# A nanobody against a phage gp6-like connector protein

A glutamate projects from a helix beside a row of strands bearing serines and isoleucines, with aspartates in the surrounding loops. This site belongs to the target, a phage gp6-like head-tail connector protein from the Rhizobium/Agrobacterium group.

Target sequence: MLVPKRIVAPAASILTLSEIKEHLRIEEDDDAENDLLQALIAVAETYLDGYSGVLGRCMITQTWRYSLYGWPSCRLDLPFPDVSSVIVRYRDDDDVEQILPESQYQVLEGACGSFVRWFDSFSGPSLYDRGDAVQVDMVCGYGDTAAEVPANIIHAAKLMIGAWYENRENIVISNLISQLPISVSAQALLATVRRVGV

Starting nanobody: QVQLVESGGALVQPGGSLRLSCAASGFRFSLSFFRWYRQAPGKEREWVAGMLIALDLTSYEDSVKGRFTISRDDARNTVYLQMNSLKPEDTAVYYCNVRRSPEYWGQGTQVTVSS

Co-folded model of the target and the binder:
């Protein structure tokens, strides 16, 4: 299995400049540090969200793709819980892209995330000889807007941005995630929503 | 607010045709995978067809393949189901579906095929 890739980004950010300025007690019309604040919001999103994020979940609705070399012989475990939609695409013998009928599988929830169960009648179509012959697209997230993201995630993001903002003189943008401290308070908030096994 | 509104259900004779519509709003139409489901009285809801808008790819349940066709109108954010050669066993309430987080359904439109 190849590492999943995000193919549709969230339509919105988890925080606005106005919301983060309010948290940091920066005046709404003080635009001196807007670029920094936008960068810090993006860093918080990168740290929390998606396959590489510490939550092991998606925040705002987004789509990820698994690429497979062939049909799995057993169920297919997905890297996220609460996957709302699974679209199975494949390349047939003529290297033509096809969508597998959804009557051939079901999406179920396991202890460590969602998984795809193939019905007993399933017989995988013939595949073109390529490393990504089967592509599984997964729609995941709490919803289309920041309002649907659990409040403890939003507050943890604000705490992280606050700590980074207070230490902004020491921030190297290209390495922010690996070098930034995460407070015990933020870690405690995130622990309540993390996917089991991450 | 995600909304899906089905229309076009009617009473038709066997061998007739209908076109169902699913008008969508409140989400990115071009990035969506639309599904048609149907539910006959006393039966489980079953998948009929799906369309991935971005790639213009469709799939169909075996019993409707060749008779039903999904299409779209991007300007109206609408997906259609053209149903030809209708049979009594196609009688059902037809639902439009998208699966975002959460899953969204229309209210359904009744199709009745009888002589």

Every structure and binding effect described here was computed, and none was measured. Numbering runs sequentially along each chain, without an antibody scheme. Each variant carried substitutions in the binder and was compared with its parent, the best design up to that point.

## The helix glutamate and the neighbouring strands

By the model's reckoning, the variant with Arg35 to Tyr and Leu52 to Asp was a far weaker binder than the starting design. It found no reliable pose. Arg35 in CDR1 had formed a salt bridge with the target's Glu102 and a hydrogen bond to its Ser85, while Leu52 in CDR2 had rested against its Ile99. Losing a positive charge and placing a carboxylate near a hydrophobic side chain could each have hurt.

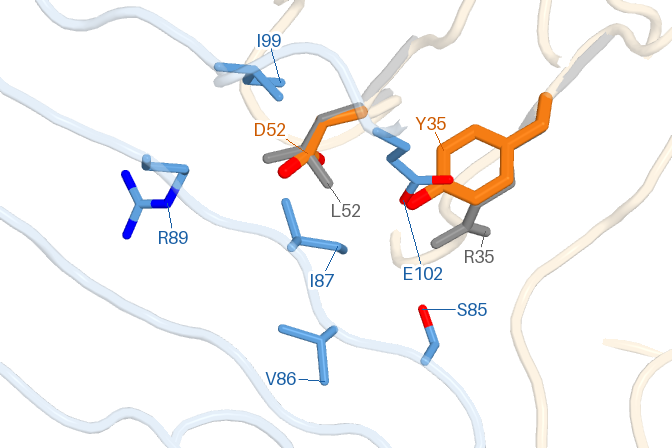
Arg35 to Tyr and Leu52 to Asp near Ser85, Ile99 and Glu102, with old side chains gray, new ones orange and target residues blue. The close-ups each come from a single predicted structure, whose polar contacts are dashed; some don't hold up in repeat predictions, and the text doesn't count them.

The binder was altered by Thr58 to Lys, and its predicted grip loosened. This CDR2 threonine had made no lasting contact, and lysine only grazed the target's Ile99. The pose shifted, taking the binder's Phe33 and Leu52 off Ile99 and moving its Arg28 from the target's Ala9 to Asp144.

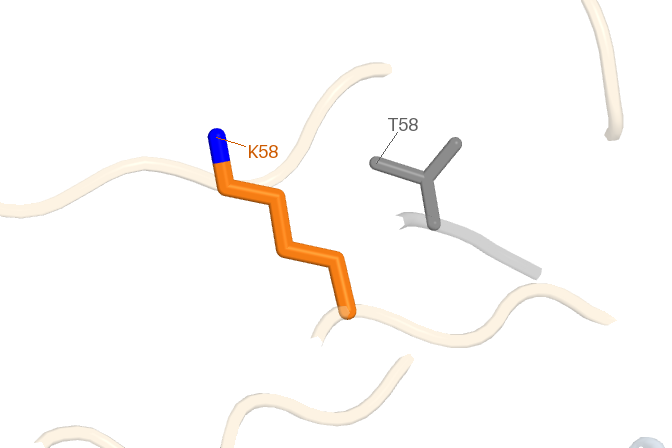
Thr58 to Lys, with no target residue close enough to draw.

Given Arg99 to Met and Arg100 to Leu, the binder was expected to bind far worse. No dependable pose emerged. These CDR3 arginines had paired with the target's Glu102 and Asp144, respectively, and neither hydrophobic replacement could form a salt bridge.

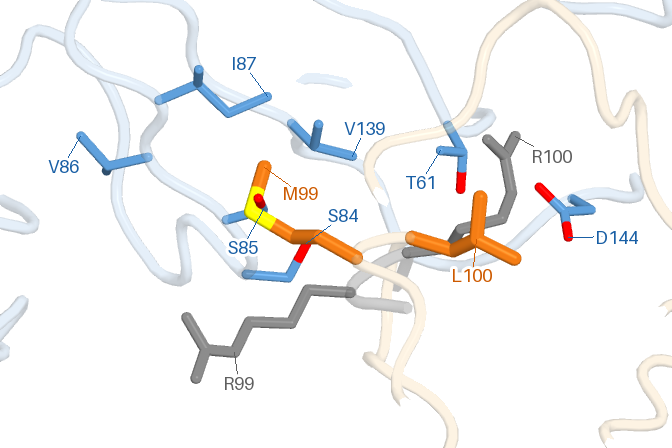
Arg99 to Met and Arg100 to Leu near the target's Ser84, Ser85 and Asp144.

After Leu31 to Arg, the binder likely bound much more loosely. The model could not place it with confidence. Leu31 in CDR1 had only brushed the target's Val8, too little contact to explain the loss.

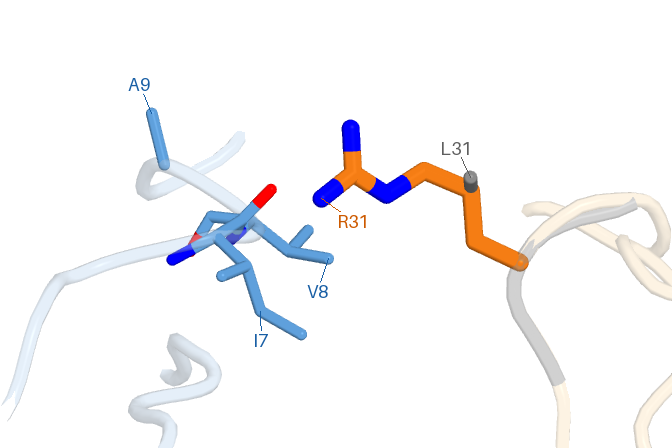
Leu31 to Arg beside the target's Ile7, Val8 and Ala9.

Judged against the parent, the variant with Leu55 to Trp and Arg99 to Lys had a far looser predicted hold. Its pose was uncertain. Leu55 in CDR2 had leaned on the target's Arg89, where an indole may have been too bulky. Lysine kept the charge of Arg99 but may have reached the target's Glu102 less well.

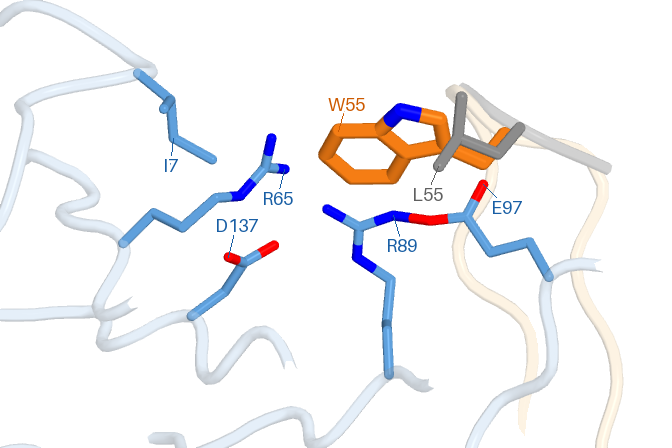
Leu55 to Trp near the target's Ile7, Arg65 and Arg89.

## The loops and strands around CDR1 and CDR3

The model rated the variant with Arg100 to Lys and Ser101 to Arg a stronger binder, and it became the parent. Lys100 preserved the salt bridge to the target's Asp144. Ser101 had hydrogen-bonded to the target's Ser84 and Gly141 backbone, whereas the longer, charged Arg101 made a salt bridge with its Asp82.

The pose shifted, bringing the binder's Arg28 against Asp144 and its Leu31 against the target's Thr61. Arg28 had moved similarly in the weaker Lys58 variant, so the new salt bridge seemed the likelier source of the gain, although neither substitution was tested alone.

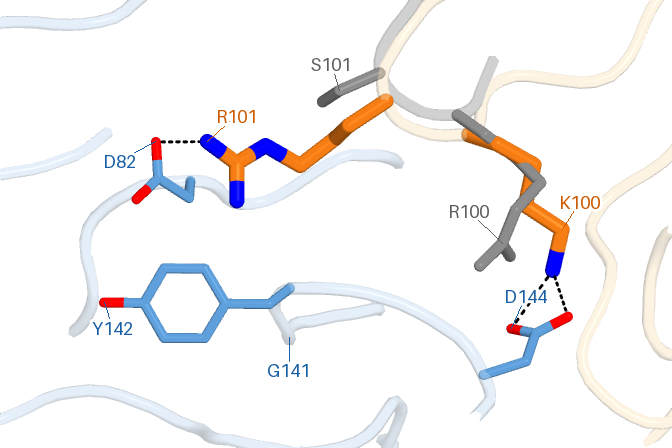
Arg100 to Lys and Ser101 to Arg with the target's Asp82, Gly141 and Asp144.

Phe33 to Leu and Arg35 to Ser greatly loosened the modelled grip. No convincing pose remained. Phe33 in CDR1 had covered the target's Ser85, Ile87 and Glu102. Leucine offered less surface, and a short, neutral serine could not replace the salt bridge from Arg35 to Glu102.

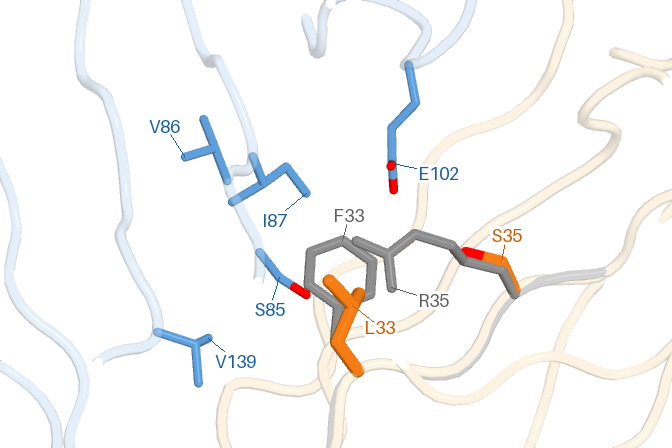
Phe33 to Leu and Arg35 to Ser facing the target's Ser85, Ile87 and Glu102.

With Leu31 to Arg and Ser59 to Val, the binder was predicted to bind better, and both substitutions were carried forward. Position 31 left the target's Thr61 and Asp144 to lie along its Val8 and Ala11, donating a hydrogen bond to the Ala9 backbone. Val59 in CDR2 met the target's Ile99, as serine had, but with a more hydrophobic surface. The binder's Trp47 also gained a hydrogen bond to the target's Glu102.

Arg31 alone had fared badly in the starting design, so its value probably depended on the shifted pose, on Val59, or on both.

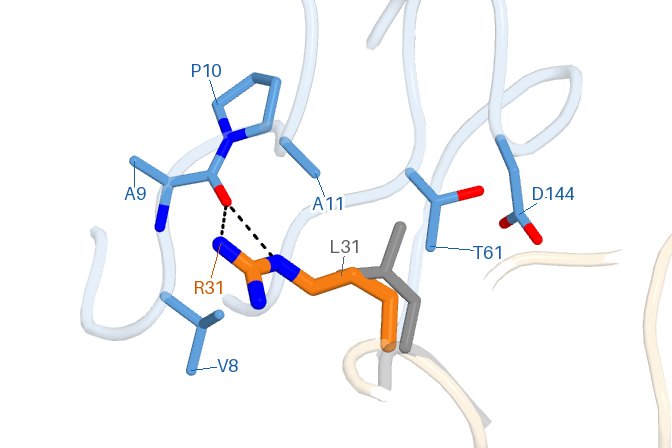
Leu31 to Arg alongside the target's Val8, Ala9 and Ala11.

After Arg35 to Asn and Leu55 to Gly, predicted binding was far looser. The complex had no trustworthy pose. Asparagine lacked the charge to pair with the target's Glu102, and glycine removed a side chain that by now sat against its Ile7 and Val8.

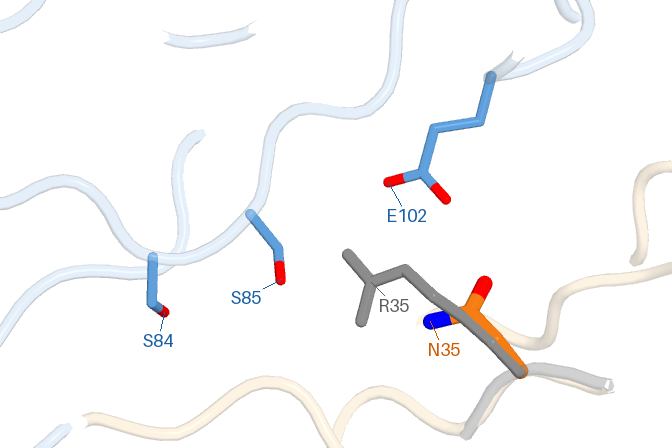
Arg35 to Asn near the target's Ser84, Ser85 and Glu102.

Against the parent, the Glu103 to Asp variant's computed hold was far looser. Neither side chain at this CDR3 position touched the target consistently, yet the binder's Arg99 lost its salt bridge to the target's Glu102. The shorter acid may have disturbed how the loop presented that arginine.

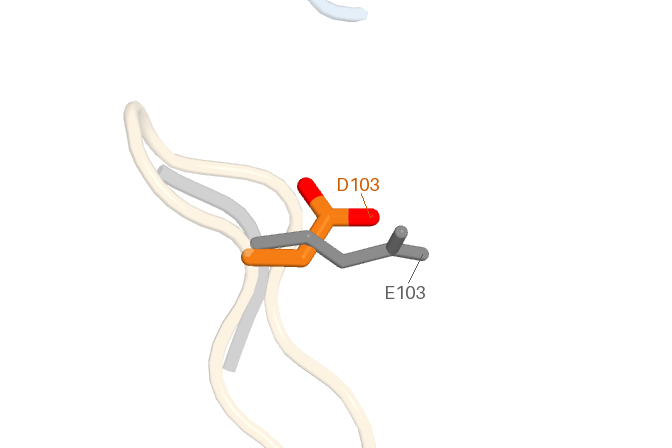
Glu103 to Asp, with no target residue within drawing range.

## The N-terminal strand and the edges of the site

By the model's estimate, the variant with Arg31 to Gln and Leu55 to Tyr was a much weaker binder. Gln31 lost the hydrogen bond to the target's Ala9 and only skimmed its Val8. Tyr55 lay against the target's Arg89 instead of Ile7 and Val8, and the binder's Ala54 also left Val8. CDR1 and CDR2 thus both withdrew from the N-terminal strand.

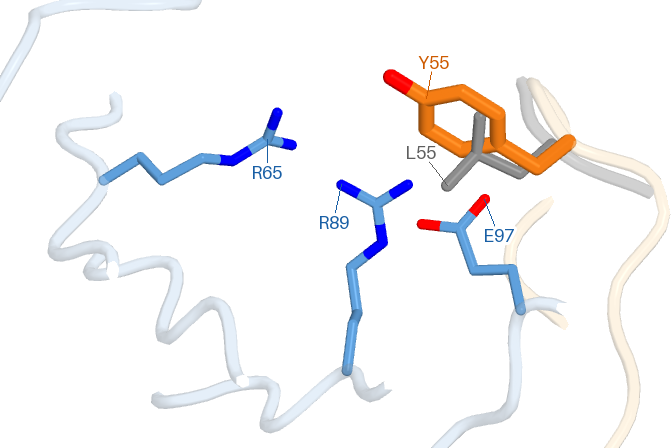
Leu55 to Tyr near the target's Arg65, Arg89 and Glu97.

The binder was altered by Arg101 to Gln, which sharply loosened its predicted grip. The model settled on no clear pose. Glutamine is polar but neutral and could not keep the salt bridge to the target's Asp82, which supported the inference that this pairing mattered.

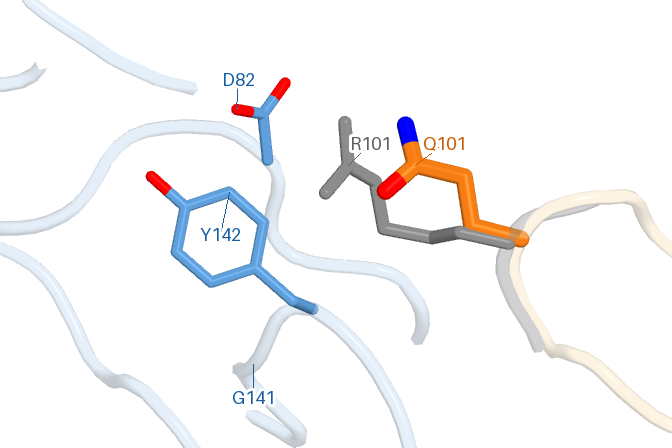
Arg101 to Gln near the target's Asp82, Gly141 and Tyr142.

Given Ala54 to Trp and Val59 to Tyr, the binder would likely bind far worse. No reliable placement was found. These small CDR2 side chains had nestled against the target's Val8 and Ile99, respectively, and either aromatic ring may have overfilled its space.

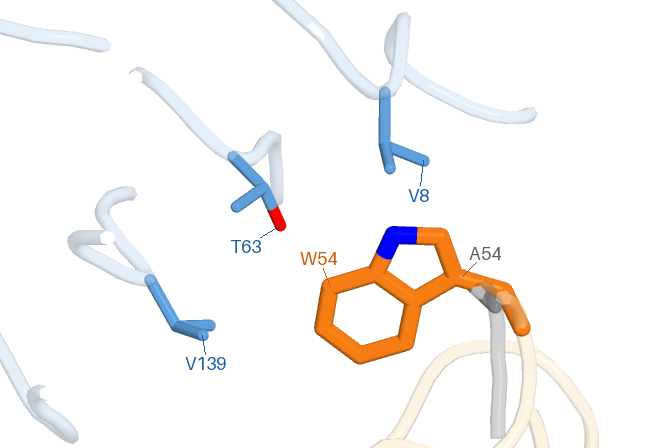
Ala54 to Trp beside the target's Val8, Thr63 and Val139.

After Thr58 to Lys, now on a different parent, the binder likely bound about as before. Both side chains merely grazed the target's Ile99. The binder's Leu52 gained contact with the target's Val139 without evident benefit, and the substitution was not kept.

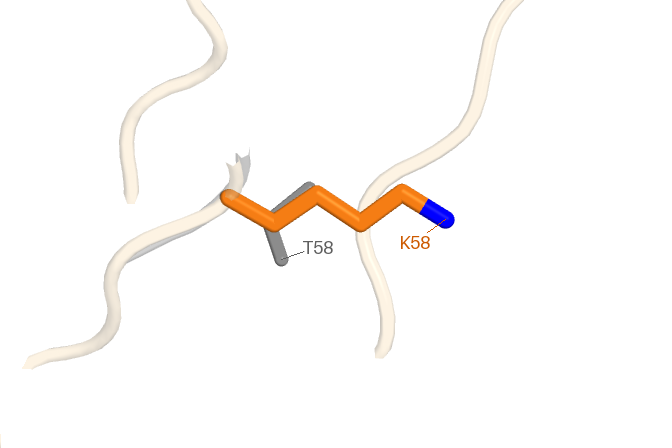
Thr58 to Lys, with no target residue near enough to show.

Judged against the parent, the variant with Leu55 to Tyr alone had a far looser modelled hold. Its pose was unresolved, so tyrosine was damaging even with Arg31 intact. Leucine's compact, branched shape probably fitted the target's Ile7 and Val8 better than a long, flat ring.

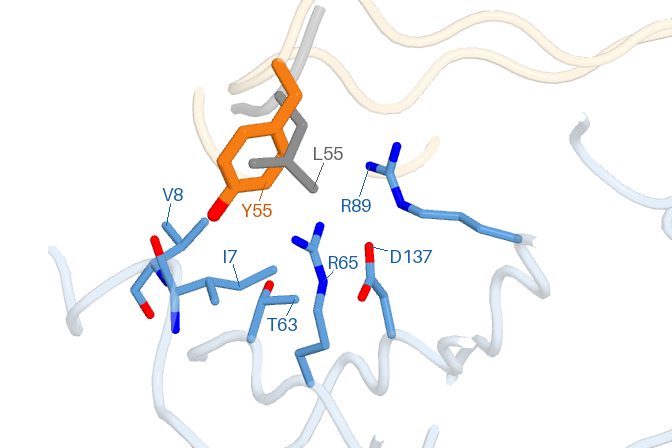
Leu55 to Tyr among the target's Ile7, Val8, Arg65 and Arg89.

## The middle of the strand surface

By the model's reckoning, the Phe33 to Val variant was a stronger binder, and it replaced the parent. Valine kept contact with the target's Ser85 but gave up Ile87 and Glu102. The binder's Leu52 also left Ile87, while its Leu57 gained the target's Arg89. A smaller side chain may have eased crowding, though the contacts alone did not explain the gain. The result also suggested that Ser35 had been the greater liability in the earlier variant with Leu33.

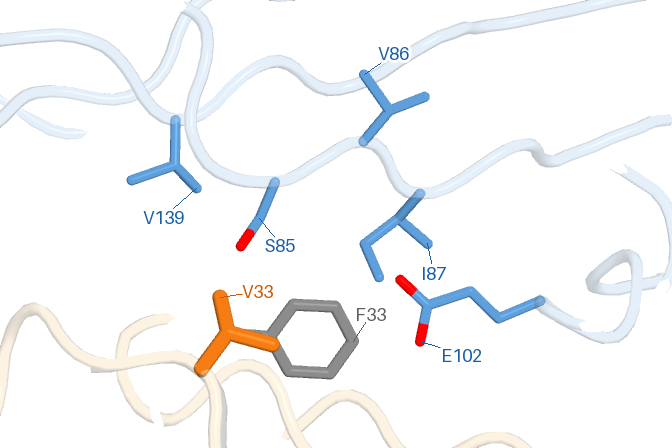
Phe33 to Val facing the target's Ser85, Ile87 and Glu102.

Arg35 to Lys and Arg101 to Glu left the predicted grip far looser. No credible pose survived. Glu101 presumably repelled its predecessor's partner, the target's Asp82. Lys35 kept its charge but lacked the broad guanidinium group that had spanned the target's Ser85 and Glu102.

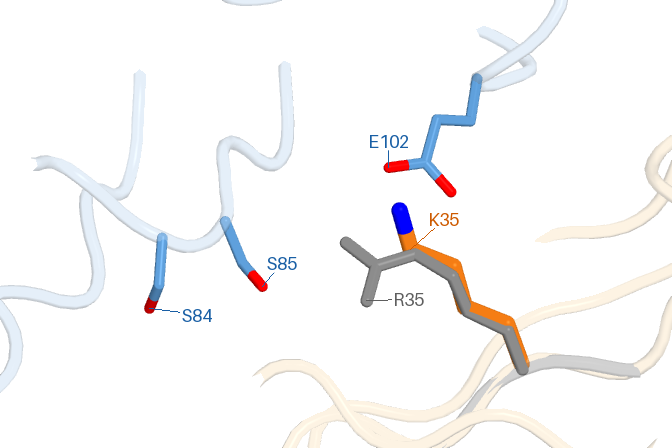
Arg35 to Lys near the target's Ser84, Ser85 and Glu102.

With Leu52 to Gln and Ala54 to Lys, the binder was expected to bind much worse. Gln52 pressed on the target's Ile87, which leucine had only brushed, and Lys54 stayed against its Val8. Polar groups probably suited these hydrophobic partners poorly. The binder's Trp47 also lost its hydrogen bond to the target's Glu102.

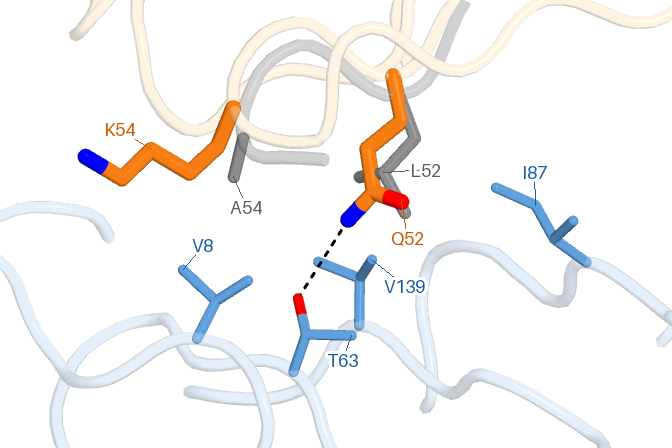
Leu52 to Gln and Ala54 to Lys near the target's Val8, Ile87 and Val139.

## The whole interface

The best design overall carried Leu31 to Arg, Phe33 to Val, Ser59 to Val, Arg100 to Lys and Ser101 to Arg. It was predicted to bind far better than the starting design, with a confidently modelled interface.

Final nanobody: QVQLVESGGALVQPGGSLRLSCAASGFRFSRSVFRWYRQAPGKEREWVAGMLIALDLTVYEDSVKGRFTISRDDARNTVYLQMNSLKPEDTAVYYCNVRKRPEYWGQGTQVTVSS

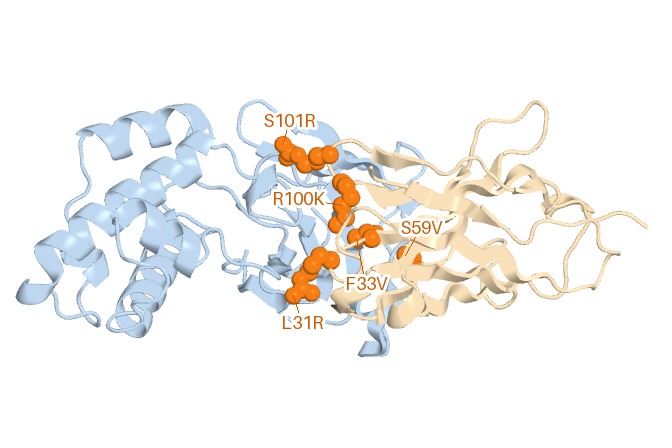
The final complex, with the target pale blue, the binder pale orange and side chains that differ from the start as orange spheres.

The predictions favored positive charge opposite the target's acids: Arg35 and Arg99 at Glu102, Lys100 at Asp144, and Arg101 at Asp82. The binder's Trp47 added packing and a hydrogen bond at Glu102. Every variant that replaced Arg35 or Arg99 fared far worse, although each carried a second substitution.

Along the strands, the predictions favored small or medium aliphatic side chains: Val33 at the target's Ser85, Ala54 and Leu55 around its Ile7 and Val8, and Leu57 and Val59 at its Ile99. Arg31 suited the target's Ala9 backbone in the later designs. The models argued against neutralizing or reversing the binder's paired charges, putting aromatic bulk at positions 54, 55 or 59, making positions 52 and 54 polar, and shortening the binder's Glu103, even though it made no steady contact with the target.